The target is a type III secretion system chaperone from Desulfovibrionaceae, possibly a single domain of it.

Target sequence: MQKHFQELVRALAEKADTTIKVGDDGKIFCDCGEFPLLVEYLEGPEQVFMTASVGTVPTQGRELFYQKLLQGQYLFHQTCGATLALDVELTFVTLQIVKDMQTLTVQNFPILVANFLRTAEYWHARCEEASDLPGTEKQGGTAENENCAYLFSANAIRA

Starting nanobody, numbered sequentially along the chain: QVQLQESGGGLVQAGGSLRLSCAASGRTFGTVIVGWFRQAPGKEREFVAAILTATGTAKYVDSVKGRFTISRDNSKNTVYLEMNSLKPEDTAVYYCGAAFLVYSRNYGDLQYYYWGQGTQVTVSS

Predicted complex (target, then binder):
């Protein structure tokens, strides 16, 4: 499993102009594109965990902002299988996802990461809208994250 | 990538003051904490202070509370450590680091992925 994780990380590094750093705690930092991505192999459950900070909690209108995060999380419609969370200081909005290692291949992992980063960009924009002064655009409150549409079509039939 | 460069170190007498700077360049979005650490000869690197980039919330190791102040100027992508009432035991190479998640309220326990080269602070008795 650790060997397979290293293969996945190498595949990610080959797909982009990417800097990979390994922390003292074994977490992998990927400076890929606009969002720094942390990737960790959870040896016990044999899962890969990914996370990125996508924006900050606004100073005003927090109730409505939290409602938008929770609604976006509902059935993963606007998170593409990922999860939204706040950090321990209630300052940063994070996007995070956990995948079983056995479902990941060198072919599909970079695609998963690309989709995760696109979702991060979507939620970054929603965070920027929430930090605005009065009179901002209303699109974020009702717009769908079109990047996620395929997940629910593909998963419609399971018994 | 983030690049970090410390400056402002030097030789100062006990009781004196210094102001260290940590200038960030490159991609700075996503850095959630900037921290200062120090390493005296023969010792391990130890936490000094850290600041949340978005809010300016600051935390310090007990031995420097009331003497050191960490602050930020986001327009210059620079974090400062103002050190007052310096003691000989503050002598060390000071490093700044960047962290990308806040998973602990103890900022010294976070993983820092980018580091500066360090700046020497020497406090003479």
């Amino acid at each position: 499993m650790q060997k397979h994780f290293q293969e996945l990380v190498r595949a990610l590094a080959e797909k982009a102009d990417t800097t990979i750093k390994v922390g003292d705690d074994g977490k992998i930092f990927c400076d890929c594109g606009e969002f720094p991505l942390l990737v960790e192999y959870l040896e016990g459950p044999e899962q890969v965990f990914m996370t990125a900070s996508v924006g900050t909690v606004p100073t005003q209108g927090r109730e409505l902002f939290y409602q938008k995060l929770l609604q976006g999380q509902y059935l993963f419609h606007q998170t593409c299988g990922a999860t939204l969370a706040l950090d321990v200081e209630l300052t940063f909005v994070t996007l995070q996802i956990v995948k079983d290692m056995q479902t990941l291949t060198v072919q599909n992992f970079p695609i998963l990461v690309a989709n995760f980063l696109r979702t991060a960009e979507y939620w970054h924009a929603r965070c920027e809208e929430a930090s605005d002064l009065p009179g901002t655009e209303k699109q974020g409150g009702t717009a769908e994250n079109e990047n996620c549409a395929y997940l629910f079509s593909a998963n419609a039939i399971r018994a | 990538q983030v690049q970090l460069q410390e400056s402002g170190g030097g030789l100062v007498q006990a009781g004196g003051s210094l102001r260290l700077s940590c200038a960030a360049s490159g991609r700075t979005f996503g850095t959630v904490i900037v921290g200062w650490f120090r390493q005296a000869p023969g010792k391990e690197r130890e936490f000094v202070a850290a600041i949340l980039t978005a809010t300016g919330t600051a935390k310090y190791v007990d031995s420097v509370k009331g003497r050191f102040t960490i602050s930020r100027d986001n327009s210059k992508n620079t974090v400062y450590l103002e050190m007052n009432s310096l003691k000989p035991e503050d002598t060390a190479v000071y490093y700044c680091g960047a962290a990308f998640l806040v998973y602990s309220r103890n900022y010294g326990d976070l993983q820092y992925y980018y580091w500066g080269q360090g700046t020497q602070v020497t406090v003479s008795s």

Every structure and outcome here is a computer prediction, with nothing measured in a lab.

The first step swaps F to S at position 29 in the binder's CDR1 and K to R at position 59 in CDR2, and the pair is predicted to be advantageous. The binder's F29 rests against the target's F35, V54 and H124, whereas the small, polar serine hydrogen-bonds to the backbone of target E34. R59 keeps the lysine's salt bridge to target E89. Either swap could be responsible, and both enter the working design.

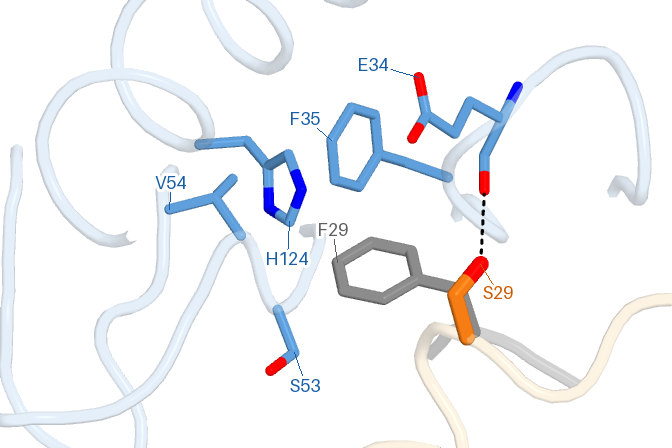
F to S at position 29 near target E34, F35 and H124, with the old side chain gray, the new one orange and target residues blue. Only one of the repeated predictions is pictured each time, with dashes for its possible hydrogen bonds; the text counts only contacts that most of the models share.

Next comes V to N at position 32 in CDR1, also predicted to be advantageous. Valine leans on the target's F92. Asparagine keeps that contact and adds a hydrogen bond to target S53, so a small amide seems to suit a spot where a hydroxyl neighbors an aromatic ring. N32 is carried forward.

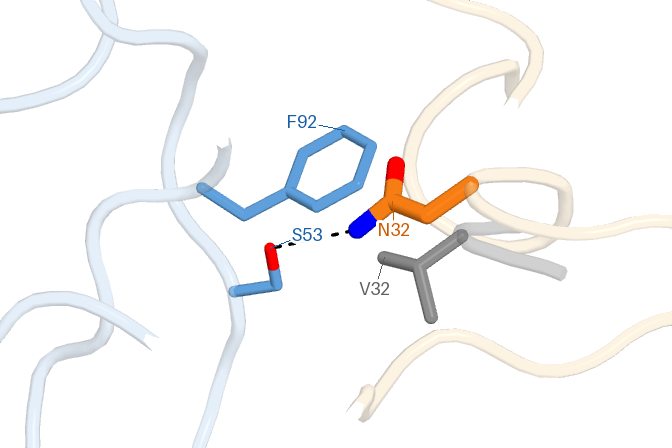
V to N at position 32, beside target S53 and F92.

In CDR3, L to G at position 101 with Y to F at position 114 is predicted to be very damaging. L101 sits against target L38 and T51, while Y114 touches target F29 and hydrogen-bonds to D31. The swaps remove a hydrophobic side chain and a hydroxyl, and the variant has no reliable placement on the target. Either loss could matter.

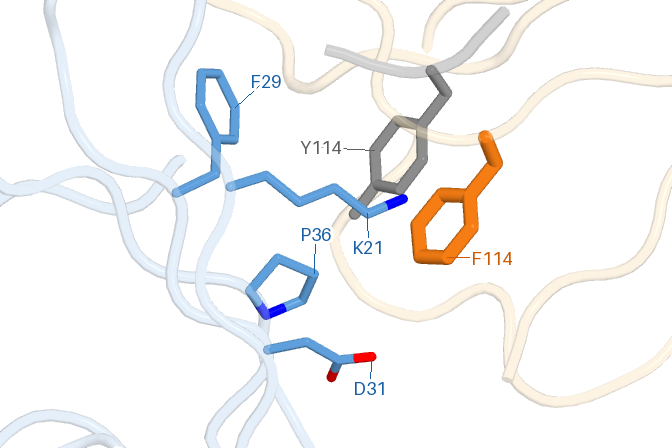
Y to F at position 114, with target K21, F29, D31 and P36.

Swapping S to L at position 29 and F to M at position 100, in CDR3, is predicted to be tolerated, with little net change. Leucine settles against target F35 and P36, which serine only grazes. Methionine keeps the phenylalanine's contacts with target F29, P36 and L38 and also reaches A52 and S53. The extra contact brings no clear gain, so the working design keeps S29 and F100.

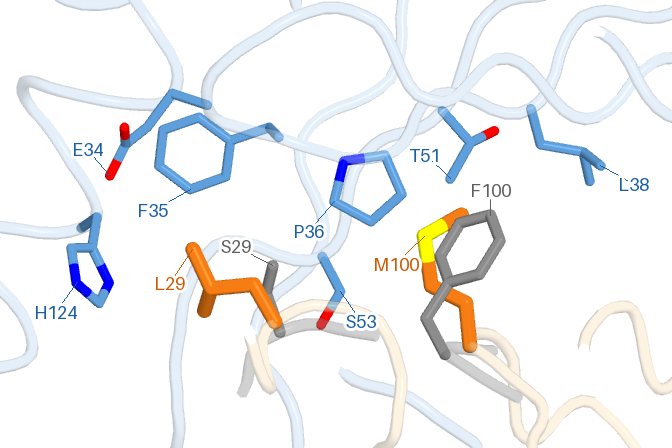
F to M at position 100 and S to L at position 29, around target F35, P36, L38 and S53.

Heavy damage is predicted for R to S at position 105 in CDR3. The arginine lies against target V88 and hydrogen-bonds to its backbone, while serine makes no lasting contact. Serine can form hydrogen bonds too, but it is probably too short to reach this target loop.

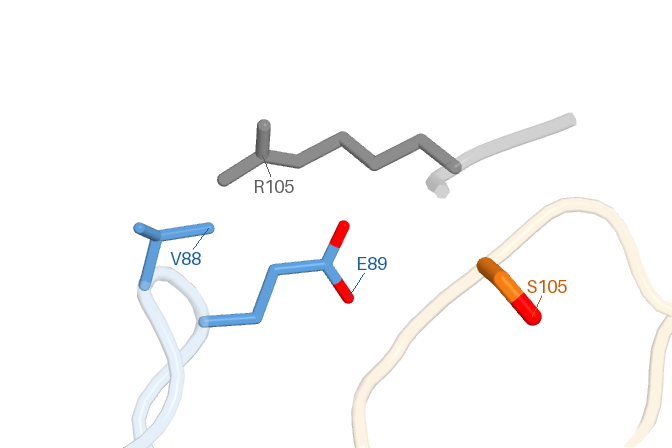
R to S at position 105, next to target V88 and E89.

The next step pairs L to F at position 52 in CDR2 with S to Y at position 104 in CDR3, and is predicted to be severely damaging. L52 fits against target E89 and F92, and S104 just brushes V88. With both replaced by aromatic rings, no dependable complex emerges. Crowding is plausible, though it cannot be pinned on either swap.

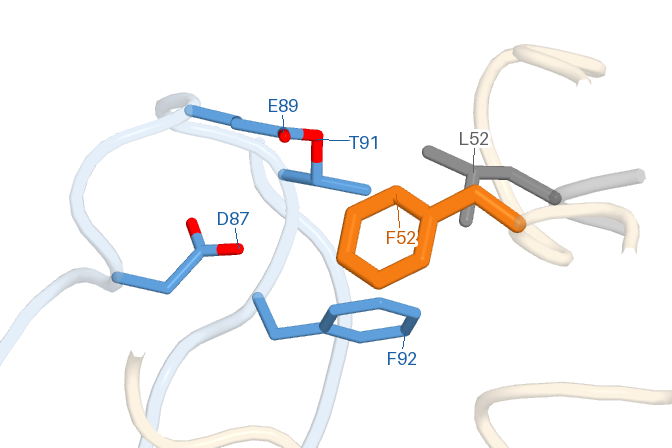
L to F at position 52, with target D87, E89, T91 and F92.

N to L at position 32 is predicted to be damaging. Leucine still touches target S53 and F92 but cannot form the hydrogen bond, and the binder's R27 loses its packing against target E34. Since leucine and asparagine are similar in size, the polar tip is probably what counts.

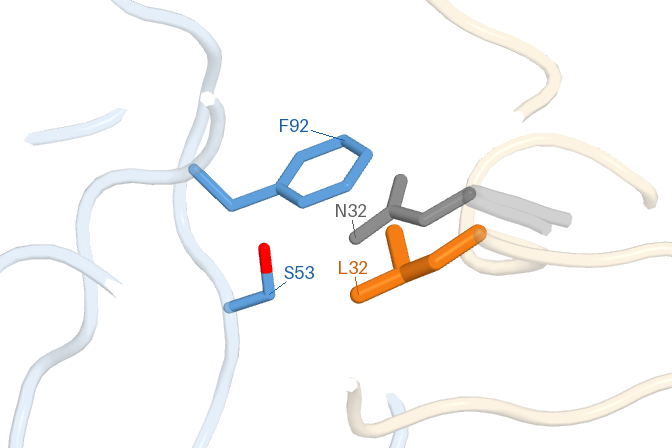
N to L at position 32, facing target S53 and F92.

For Y to K at position 113 in CDR3, the prediction is strongly damaging. The tyrosine lies on the target's hydrophobic F29 and L38, and the lysine variant finds no convincing binding position. A flexible, charged chain is likely a poor substitute for a broad ring on this patch.

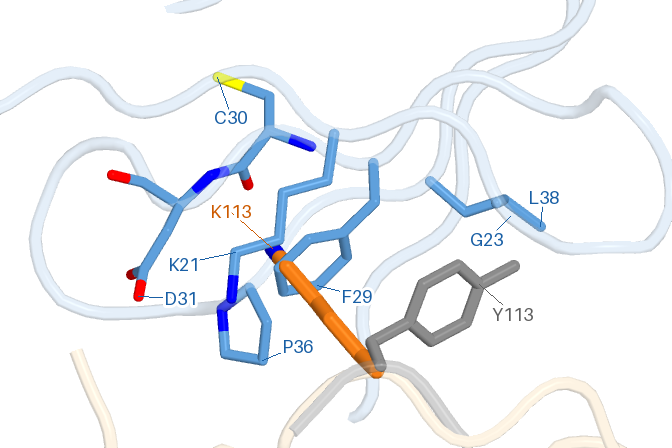
Y to K at position 113, overlaid on the earlier design's pose near target F29, P36 and L38.

F to W at position 100, together with Y to F at position 113, is predicted to be highly damaging. Both residues keep touching target F29 but lose L38, and F113 now meets target K21 and V22. The binder's L101 also leaves L38, and its Y114 loses target F29 and D31. These conservative-looking swaps seem to unseat this part of CDR3, though their separate effects are unknown.

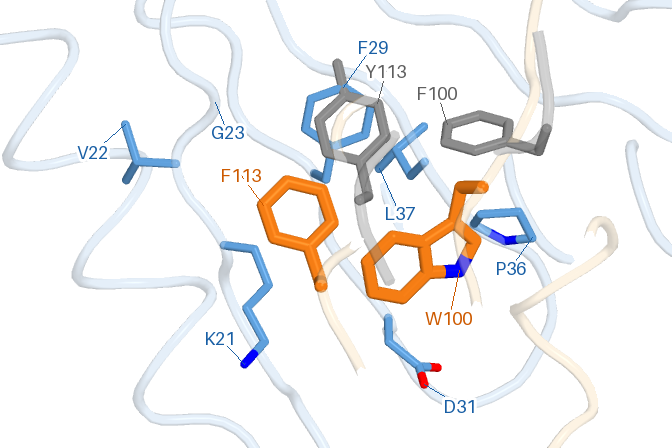
F to W at position 100 and Y to F at position 113, among target K21, V22, F29 and P36.

Changing T to I at position 55 in CDR2 is predicted to be damaging. Threonine hardly reaches target T91, while isoleucine presses against it, as the binder's L52 now does too. Elsewhere, binder R27 loses its packing on target E34. The local contacts do not explain the decline.

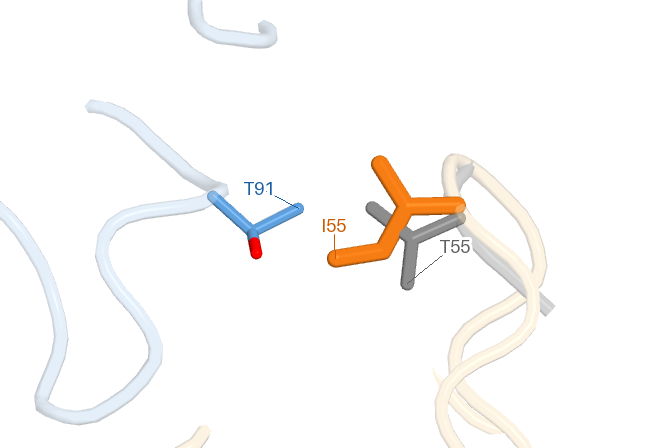
T to I at position 55, beside target T91.

Y to R at position 113 is predicted to do serious damage. The tyrosine's contacts with target F29 and L38 give way to a complex that cannot be placed with confidence. As with lysine, a positive charge appears unsuited to this hydrophobic surface.

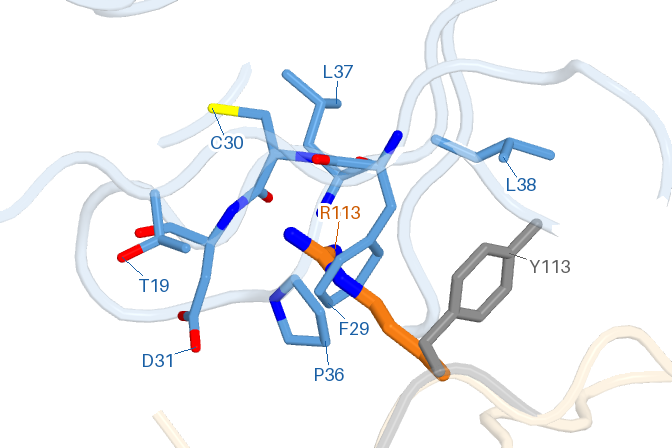
Y to R at position 113, overlaid on the earlier design's pose near target F29, D31 and L38.

Two CDR3 swaps, Q to L at position 111 and Y to K at position 114, are together predicted to be advantageous. Q111 touches target G23 and hydrogen-bonds to the backbone of D24, whereas leucine lies against target K27 and F29. K114 trades the tyrosine's contact with target F29 and hydrogen bond to D31 for a salt bridge with D31.

Other contacts shift too. Binder R27 exchanges its salt bridge with target D31 for one with E121, binder V102 gains a backbone hydrogen bond with target V88, and binder Y113 lets go of target L38. Leucine by a ring and lysine by an acid both make chemical sense, but neither can take sole credit. Both join the working design.

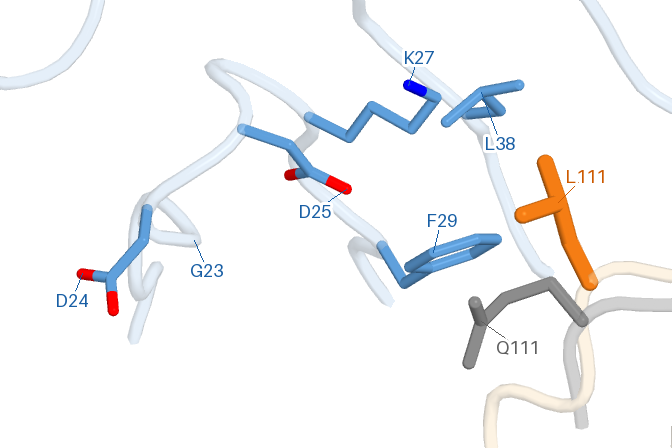
Q to L at position 111, with target G23, D24, K27 and F29.

Combining N to A at position 32 with L to Q at position 110 in CDR3 is predicted to be very damaging. Alanine lacks the amide that bonds to target S53 and offers less surface to F92. L110 has no stable target contact, though it could help shape its own loop. The variant's placement is unreliable, leaving the cause open.

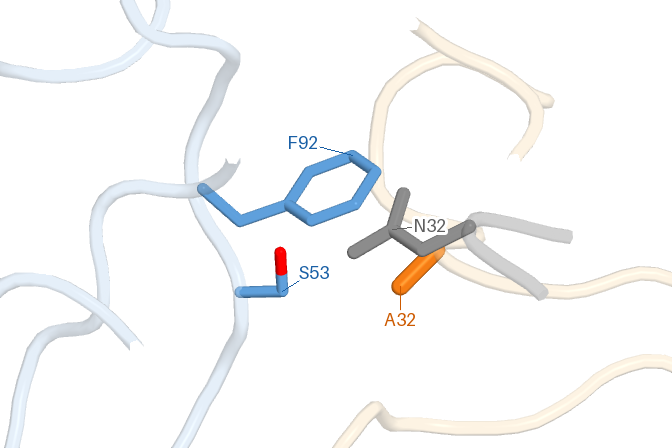
N to A at position 32, near target S53 and F92.

The prediction is also strongly damaging for N to Y at position 32 with Y to N at position 107 in CDR3. N32 bonds to target S53 and Y107 to target E89, and no trustworthy arrangement remains after the swaps. Tyrosine may be too bulky at 32, or asparagine too short at 107.

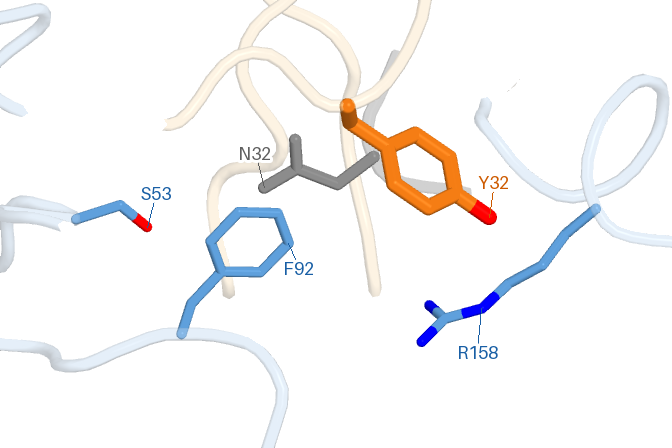
N to Y at position 32, with target S53, F92 and R158.

On its own, L to Y at position 52 is predicted to be severely damaging. Leucine nestles against target E89 and F92, while the tyrosine variant yields no credible complex. Together with the earlier phenylalanine variant, this suggests too little room for a ring.

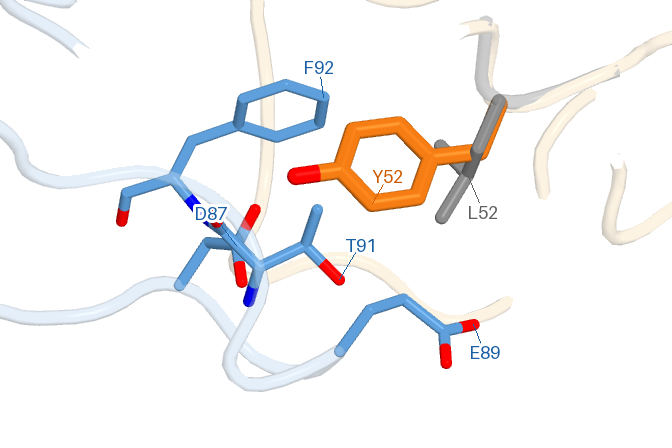
L to Y at position 52, overlaid on the earlier design's pose near target E89, T91 and F92.

The best design carries S29, N32, R59, L111 and K114. It is predicted to be far better than the start, with a confidently modelled interface.

Its sequence: QVQLQESGGGLVQAGGSLRLSCAASGRTSGTNIVGWFRQAPGKEREFVAAILTATGTARYVDSVKGRFTISRDNSKNTVYLEMNSLKPEDTAVYYCGAAFLVYSRNYGDLLYYKWGQGTQVTVSS

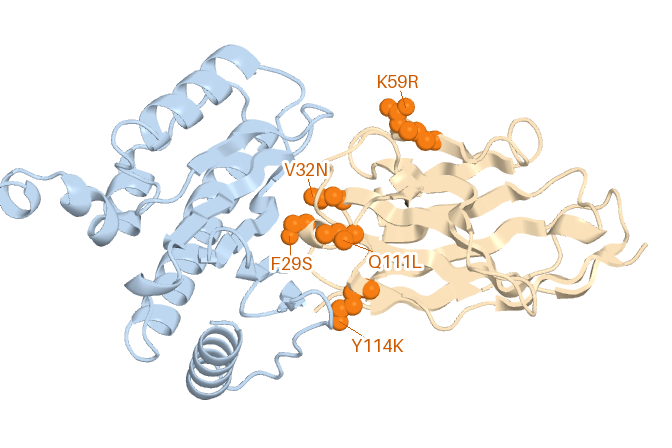
The whole final complex, with the target pale blue, the binder pale orange and side chains that differ from the start as orange spheres.

The predictions favor a binder that covers the target's F29, P36 and L38 with hydrophobic CDR3 residues: F100, L101, L111 and Y113. Around target F92 they favor modestly sized side chains, with L52 and V102 providing packing and N32 also hydrogen-bonding to target S53. Long polar residues serve the target's V88 and E89, through binder R59, R105 and Y107, while binder K114 pairs with target D31 and binder R27 with target E34 and E121.

They disfavor a ring at binder position 52, a positive charge at 113, serine at 105, leucine at 32 and isoleucine at 55. Added contact alone is no sure gain on this target, and matching each spot's size and polarity appears to matter more.